Researcher: The target is the small ribosomal subunit protein bS6 from the Microgenomates group. The site is a face of its beta strands with the adjoining loops, and the binder is an antibody Fv.

Target sequence: MNKYDLTMLVKSTEGVEDKMEKLVKALNGKAGRMVEMGKKQLAYPIKKLSEAHYLTWTLELESPSVVQLERKLTVDRDVIRHLLVRNK

Starting Fv: VH: QVQLVQSGAEVKKPGSSVKVSCKASGYSLTSRPAHWVRQAPGQGLEWIGVIFLHFGILAYNQKFKGRATITADKSTSTAYMELSSLRSEDTAVYYCARDVSEGSAPFGFLGVWGQGTLVTVSS VL: QIQLTQSPSSLSASVGDRVTITCSASSSVKFFYWYQQKPGKAPKAWIYKADNRASGVPSRFSGSGSGTDYTLTISSLQPEDFATYYCQQFKGLDNTFGGGTKVEIK

A model of the two together, with the target as the first chain:
Amino acid sequence: MNKYDLTMLVKSTEGVEDKMEKLVKALNGKAGRMVEMGKKQLAYPIKKLSEAHYLTWTLELESPSVVQLERKLTVDRDVIRHLLVRNK
Amino acid sequence: QVQLVQSGAEVKKPGSSVKVSCKASGYSLTSRPAHWVRQAPGQGLEWIGVIFLHFGILAYNQKFKGRATITADKSTSTAYMELSSLRSEDTAVYYCARDVSEGSAPFGFLGVWGQGTLVTVSS
Amino acid sequence: QIQLTQSPSSLSASVGDRVTITCSASSSVKFFYWYQQKPGKAPKAWIYKADNRASGVPSRFSGSGSGTDYTLTISSLQPEDFATYYCQQFKGLDNTFGGGTKVEIK
Repeated sequence: MNKYDLTMLVKSTEGVEDKMEKLVKALNGKAGRMVEMGKKQLAYPIKKLSEAHYLTWTLELESPSVVQLERKLTVDRDVIRHLLVRNK
Repeated sequence: QVQLVQSGAEVKKPGSSVKVSCKASGYSLTSRPAHWVRQAPGQGLEWIGVIFLHFGILAYNQKFKGRATITADKSTSTAYMELSSLRSEDTAVYYCARDVSEGSAPFGFLGVWGQGTLVTVSS
Repeated sequence: QIQLTQSPSSLSASVGDRVTITCSASSSVKFFYWYQQKPGKAPKAWIYKADNRASGVPSRFSGSGSGTDYTLTISSLQPEDFATYYCQQFKGLDNTFGGGTKVEIK
């Protein structure tokens, strides 16, 4: 198990924490508490949005599960952008 | 190894501008926020603002509204902070700093600091 | 913008003393951090999420608090602990530092 920081940009926060917890559990990982940064004005448009919500987690995942999580987040229409970084 | 290396000391006249650079190495500049913090001689820390390129984040301390401009160049791995309309009270050491990931989101906990850039504003 | 008020602004204490530094926020914060700064050096990340020591921080340092009221405690002050300590809050991409507390060893 390695620790990761996940940051996500979403249009709406509704149901996101529960969805993420279930997803990470299905990948045999552990999700920490979701942290909201709030809705923020973007410095430049992303997917034609000028504002969005920033969310972060600390996750524990095995290496193969990281690849699966990346794929699922990339195709998820509710996730505008994400960044998964290994926590040293 | 993760490093932030800043441009050298500057002496400026009131009313002018200064642009401080901060070159990141050992990580992708776009993968973490870059913060700017200043410290006047004998004074406390004062946050100026943050840029996080990957997420389109750019935010400023309201105190510096209209005077500070934070930018970054992905190709050179360099963040910049420009402060305009300088006054003597802007004399300070200016730091760039990066968030660390110690059990929290990558926002706000500044674990990697540049060496600081002294900006002196005097006539 | 959330204001942080640190108390005291400075203190002098003997080696072995218990030292407590307080930091009060004008409203509830999301993230709360502490930094140690020695003269002529950049600040060092010291305590994260109110009560977690950063790597390499001695166990004599502890943080506590929630909501608007936070403390940093040094259980047995050592000569190497003379420094200025800063609190920091982070909420909604708004970052604020307290005014600092200078700790001097008698």

Modeller: Every structure and binding effect here is computed by a predictive model, and none is measured. H: and L: mark the binder's heavy and light chains, and target residues have no prefix. Numbering runs sequentially along each chain and follows no antibody scheme. Each step mutates the template, meaning the best design so far.

Researcher: Can H:H54E, in CDR-H2, be regarded as beneficial for engaging the target?

Modeller: No, it is predicted to be detrimental, so the template stays. The histidine lies against R81 and L83 and hydrogen bonds to the backbone of H82, while its own backbone bonds to R81. With glutamate, the complex cannot be placed reliably. An acid might seem a natural partner for R81, but this spot probably prefers the flat surface of a ring.

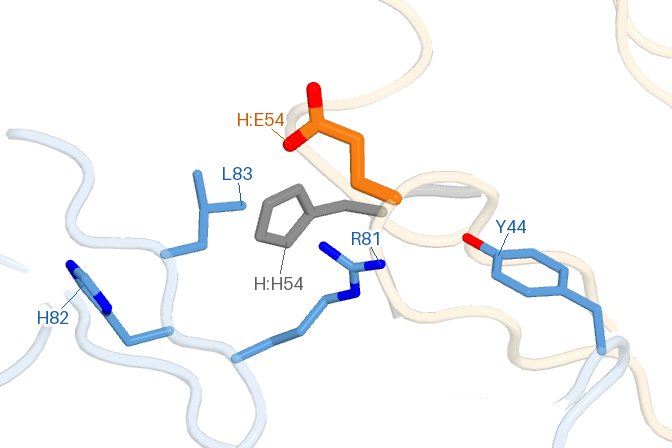
H:H54E near Y44, R81, H82 and L83, with the old side chain gray, the new one orange and target residues blue. The close-ups each come from a single predicted structure, whose polar contacts are dashed; the description keeps to bonds found in a majority of the models.

Researcher: Does combining H:R32D in CDR-H1 with H:F55Y and H:G56Y in CDR-H2 enhance binding?

Modeller: No, it reduces predicted binding and is dropped. H:R32 forms a salt bridge with D5, H:F55 nestles among residues including T7, L9, Y54 and L83, and H:G56 shares a backbone hydrogen bond with A43. The variant has no dependable structure to compare. Aspartate could repel D5 and the tyrosines could crowd the site, but their effects cannot be separated.

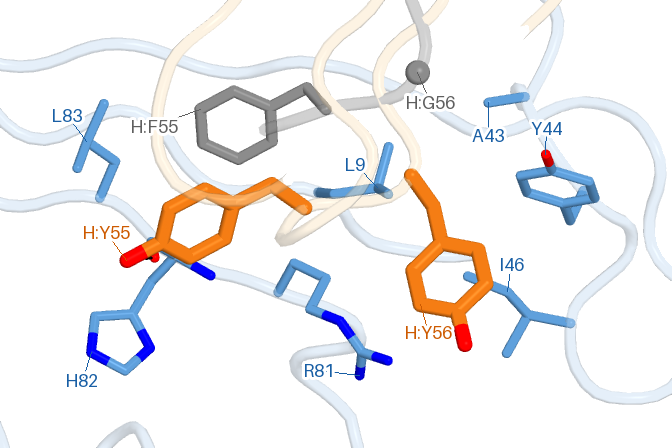
H:F55Y and H:G56Y, with target residues including L9, A43, Y44 and L83.

Researcher: Is there any binding penalty from H:H54Y?

Modeller: None; it is a predicted bonus and enters the template. Tyrosine keeps the histidine's contacts, adds packing against H82 and gains a hydrogen bond from its backbone to Y44. Together with the glutamate result, this suggests that a broad aromatic ring suits the stretch from R81 to L83.

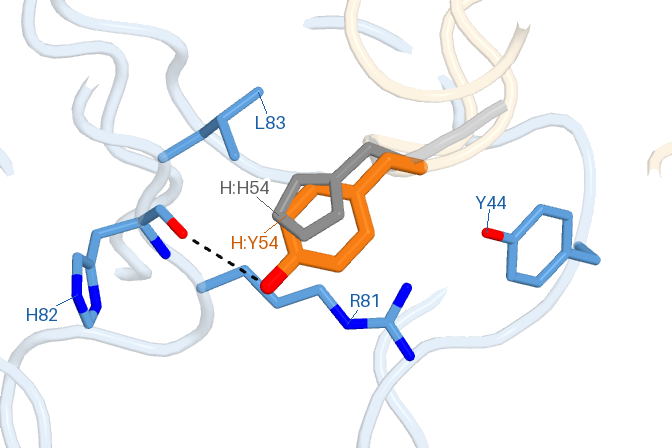
H:H54Y beside target Y44, R81, H82 and L83.

Researcher: Can H:F107D with H:G108A, in CDR-H3, be considered beneficial?

Modeller: No, the pair is modelled as inconsequential and is not kept. H:F107 rests on M37, whereas aspartate finds no lasting partner, and neither residue at H:108 has one. The binder shifts, bringing H:S104 against D5 and into hydrogen bonds with T7, while contacts with L9, L83 and N87 are lost elsewhere. Those gains and losses may cancel.

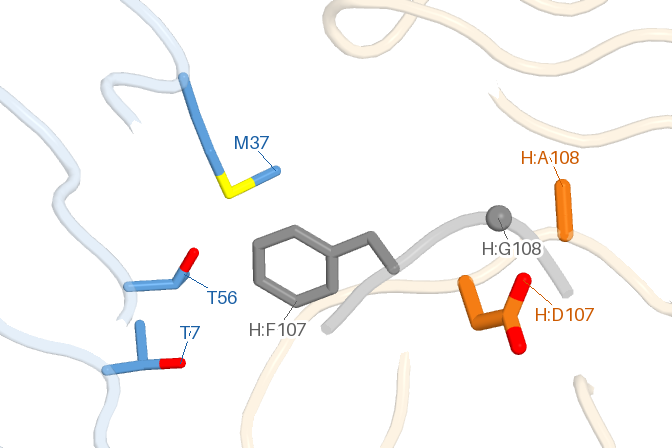
H:F107D and H:G108A, with target T7, M37 and T56.

Researcher: Does the variant with H:F55L, H:G56Y and, in CDR-L3, L:G92M enhance binding?

Modeller: No, computed binding falls, and the template stands. Leucine loses the phenylalanine's packing against L9 and Y54. The new tyrosine reaches L9, L42, I46 and R81, and methionine settles on M37, which glycine only grazes. However, the binder moves and gives up hydrogen bonds to Y44 and N87. The added contacts apparently fail to repay the losses, though no single mutation can be blamed.

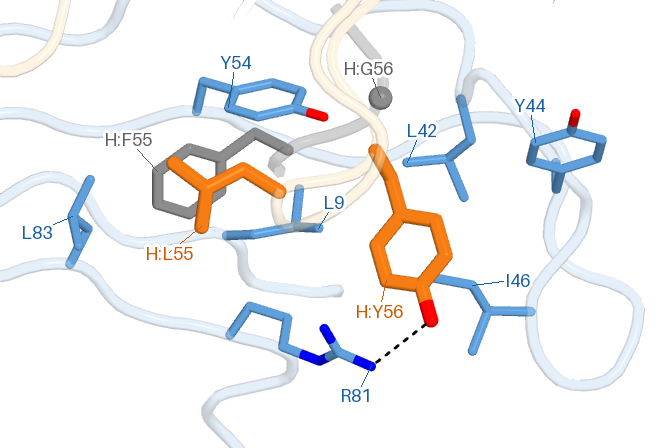
H:F55L and H:G56Y among target residues including L9, L42, I46, Y54 and R81.

Researcher: Any binding penalty from H:S101G in CDR-H3?

Modeller: None is predicted, and no bonus either, so serine stays. Glycine keeps the backbone hydrogen bond to N87 but loses the packing there and the hydrogen bond to D5. That bond may be worth little because water can satisfy the same groups.

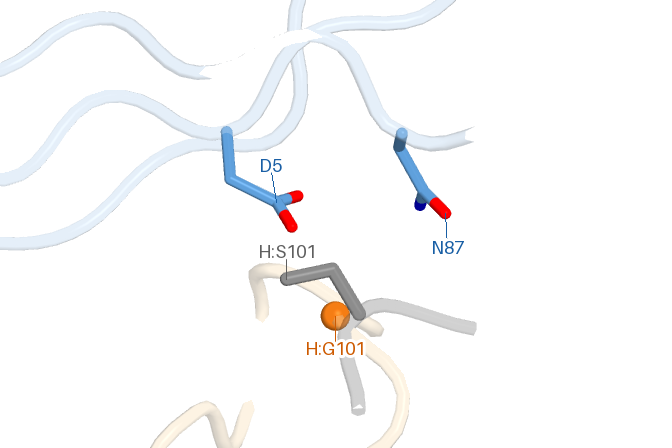
H:S101G with target D5 and N87.

Researcher: Can H:A34T in CDR-H1, together with H:G56A, be regarded as beneficial?

Modeller: Yes, the pair is predicted to be beneficial, and both join the template. H:A56 retains the backbone bond with A43 and now packs against L42, Y44 and I46, although H:F52 loses its packing with L83. Position H:34 has no stable target contact before or after. A methyl group filling a small hydrophobic hollow is the likelier explanation, but this step does not isolate it.

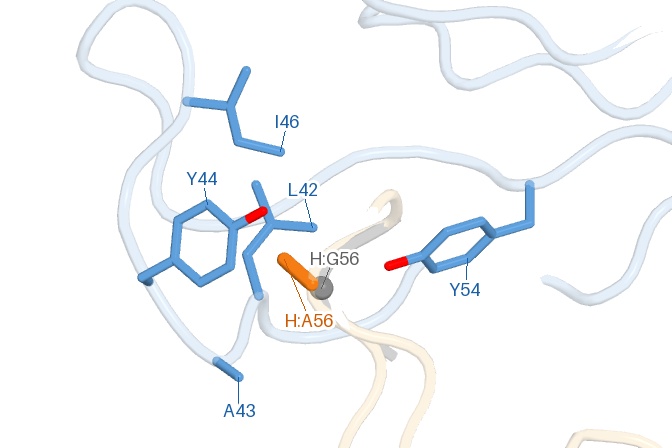
H:G56A with target L42, A43, Y44, I46 and Y54.

Researcher: Does H:S104A, in CDR-H3, enhance binding?

Modeller: No, modelled binding is essentially unaltered, and so is the template. Serine only brushes D5, T58 and N87, and alanine only brushes D5, so the hydroxyl seems to contribute little.

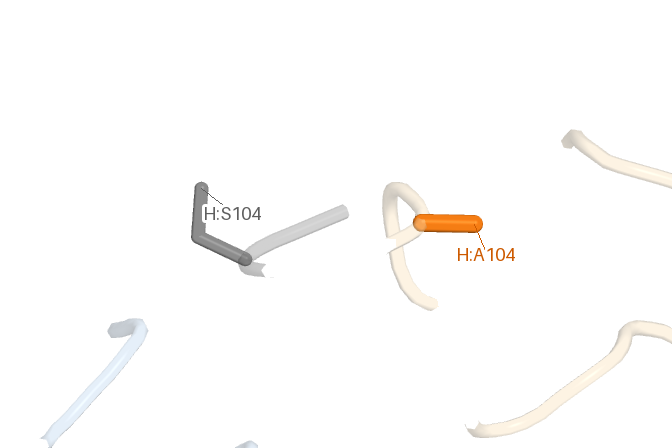
H:S104A, with the old binder laid onto the new pose and no target residue near enough to draw.

Researcher: Is there a penalty from H:A105H, next door?

Modeller: Neither a penalty nor a bonus is expected, so alanine remains. It makes glancing contact with D5, whereas histidine leans on T56. The contacts do not explain why that extra packing brings nothing.

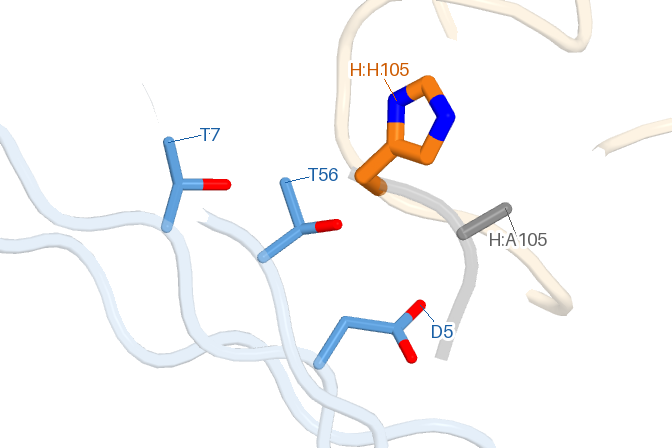
H:A105H with target D5, T7 and T56, the old binder overlaid on the new pose.

Researcher: Can H:A56I be counted as beneficial?

Modeller: No, it is predicted to be severely detrimental, and alanine is retained. Alanine fits against L42, Y44 and I46, but isoleucine yields no trustworthy arrangement. I infer that room is limited, especially for a side chain that branches next to the backbone bonded to A43. Tyrosine finds a place here only in a shifted complex with a smaller neighbour at H:55, and that variant also fares worse.

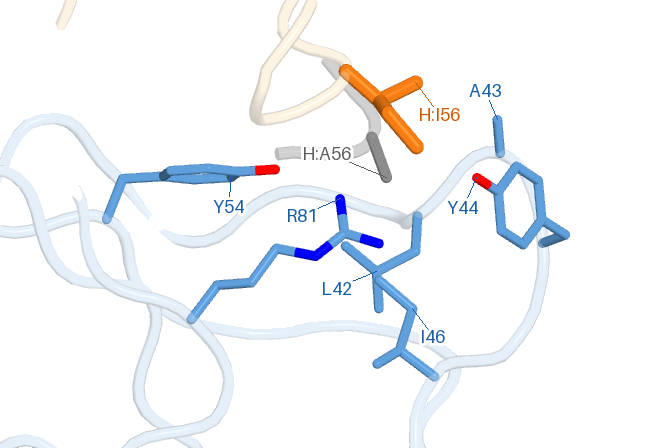
H:A56I with target L42, A43, Y44, I46, Y54 and R81.

Researcher: Do H:S101Y and H:S104Y, with L:K30H in CDR-L1, enhance binding?

Modeller: Yes, they enhance predicted binding, and all three are carried forward. H:Y101 trades the serine's hydrogen bond to D5 for packing against V85, while H:Y104 lies against D5, which its predecessor scarcely reaches. L:H30 rests on V35 as the lysine does, and H:F107 gains contact with T7. The larger rings plausibly cover the strands better, though the credit belongs to the group.

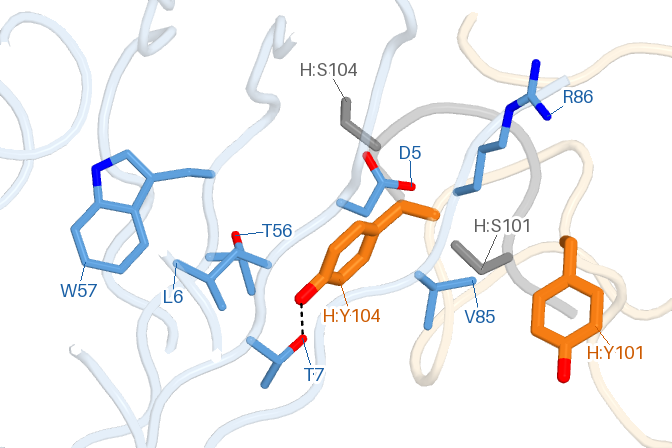
H:S101Y and H:S104Y with target residues including D5, T7 and V85, the old binder overlaid on the new pose.

Researcher: Any binding penalty from H:V100Y, H:G103T and H:P106F, all in CDR-H3?

Modeller: None; they bring a computed bonus and become the template. H:F106 packs against T7, which proline only skims. H:T103 adds a faint contact with R86 to those with D5 and N87, and H:100 has no persistent target contact either way. The new ring on T7 may matter, as may a change in loop shape, but the shares are unknown.

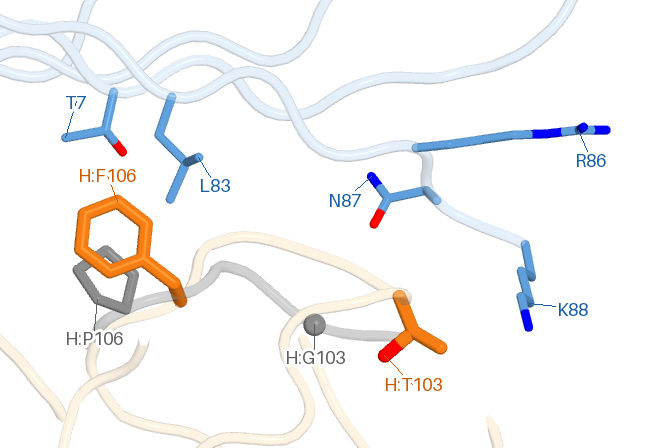
H:G103T and H:P106F with target T7, L83, R86, N87 and K88, the old binder overlaid on the new pose.

Researcher: Can H:E102P, in the same loop, be regarded as beneficial?

Modeller: No, it is modelled as strongly detrimental and is discarded. Glutamate sits loosely by R86, N87 and K88, whereas proline lies against V85. Contacts with T7, A43 and Y54 appear elsewhere, and L:H30 loses its packing with V35. These changes hardly explain so large a drop. Glutamate may offer a useful charge near R86 and K88, or proline may distort the loop.

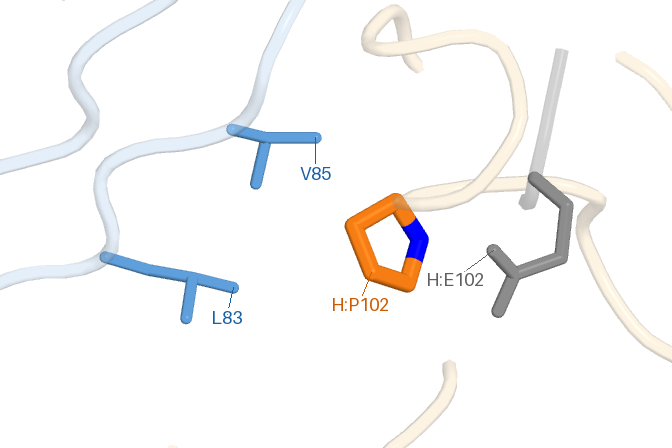
H:E102P with target L83 and V85, the old binder overlaid on the new pose.

Researcher: Does H:A105P, with L:F90S and L:N95P in CDR-L3, enhance binding?

Modeller: No, it greatly reduces predicted binding, so none is kept. Proline has no backbone NH to donate, and the hydrogen bond from H:A105 to D5 disappears. Serine loses the packing of L:F90 against M37, while L:95 has no steady partner on the target in either form. H:Y104 gains hydrogen bonds to T7, apparently too little compensation. Either loss, or strain from the prolines, could be responsible.

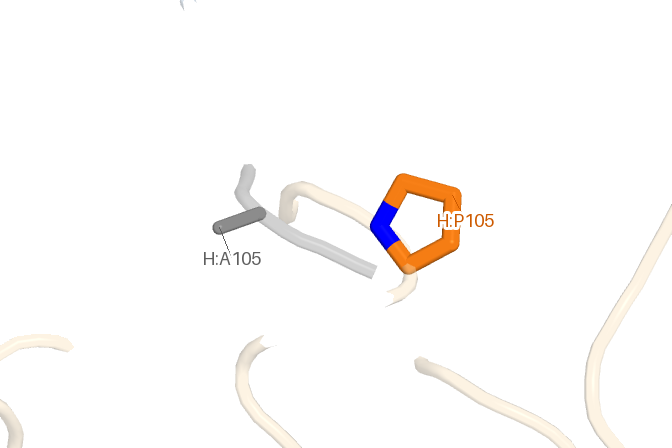
H:A105P, with the old binder laid onto the new pose and no target residue near enough to draw.

Researcher: Any penalty from H:F52N in CDR-H2, combined with H:E102P and, in CDR-L1, L:V29I?

Modeller: Yes, a large predicted penalty, and the template is unchanged. Asparagine swaps a slight contact with L83 for a hydrogen bond to Y54. Proline grazes L83 and V85 instead of R86, N87 and K88, and L:29 has no stable target contact before or after. The binder shifts, gaining packing at A43 and Y54 but losing the bond from H:A105 to D5. H:E102P is the main suspect, given its effect alone.

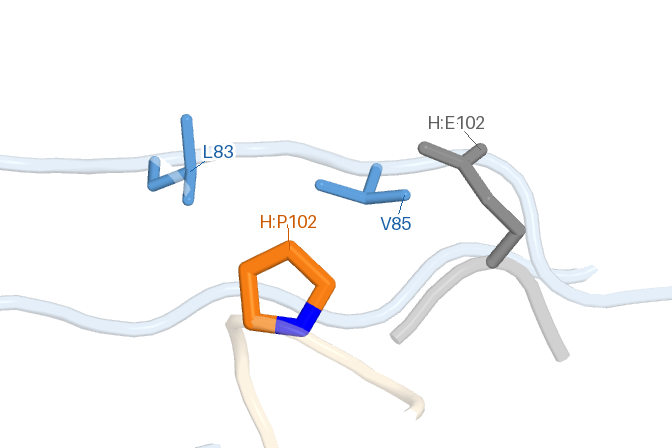
H:E102P in the combined variant, with target L83 and V85 and the old binder overlaid on the new pose.

Researcher: Which design is best overall?

Modeller: The one carrying H:A34T, H:H54Y, H:G56A, H:V100Y, H:S101Y, H:G103T, H:S104Y, H:P106F and L:K30H. Its predicted binding is far better than that of the starting Fv, and its interface is modelled with confidence.

Final Fv: VH: QVQLVQSGAEVKKPGSSVKVSCKASGYSLTSRPTHWVRQAPGQGLEWIGVIFLYFAILAYNQKFKGRATITADKSTSTAYMELSSLRSEDTAVYYCARDYYETYAFFGFLGVWGQGTLVTVSS VL: QIQLTQSPSSLSASVGDRVTITCSASSSVHFFYWYQQKPGKAPKAWIYKADNRASGVPSRFSGSGSGTDYTLTISSLQPEDFATYYCQQFKGLDNTFGGGTKVEIK

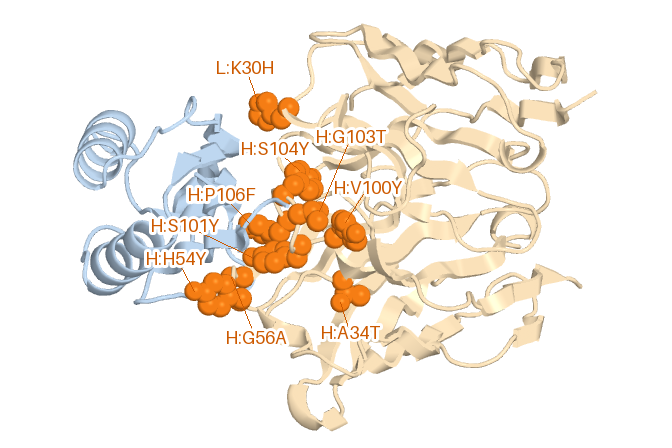
The whole final complex, with the target pale blue, the binder pale orange and side chains that differ from the start as orange spheres.

Researcher: What does this target want from a binder?

Modeller: The predictions favor a CDR-H2 held by backbone hydrogen bonds and closely fitted side chains. That means tyrosine at H:54 against R81 and H82, phenylalanine at H:55 among T7, L9, Y54 and L83, and a small alanine at H:56 against L42, Y44 and I46.

In CDR-H3, they favor sets of mutations that include aromatic rings at H:101, H:104 and H:106, with glutamate kept at H:102 and the H:105 backbone free to bond to D5. The light chain completes the modelled interface, with L:H30 on V35, L:F90 on M37, L:G92 and L:L93 at K40, and a salt bridge from L:K49 to D5.

They disfavor glutamate at H:54, isoleucine at H:56 and proline at H:102. On the weaker evidence of combined mutations, they also argue against tyrosine at H:56, proline at H:105 and removing the rings at H:55 or L:90. Extra contacts alone are no assurance of better predicted binding, particularly when existing backbone hydrogen bonds are lost.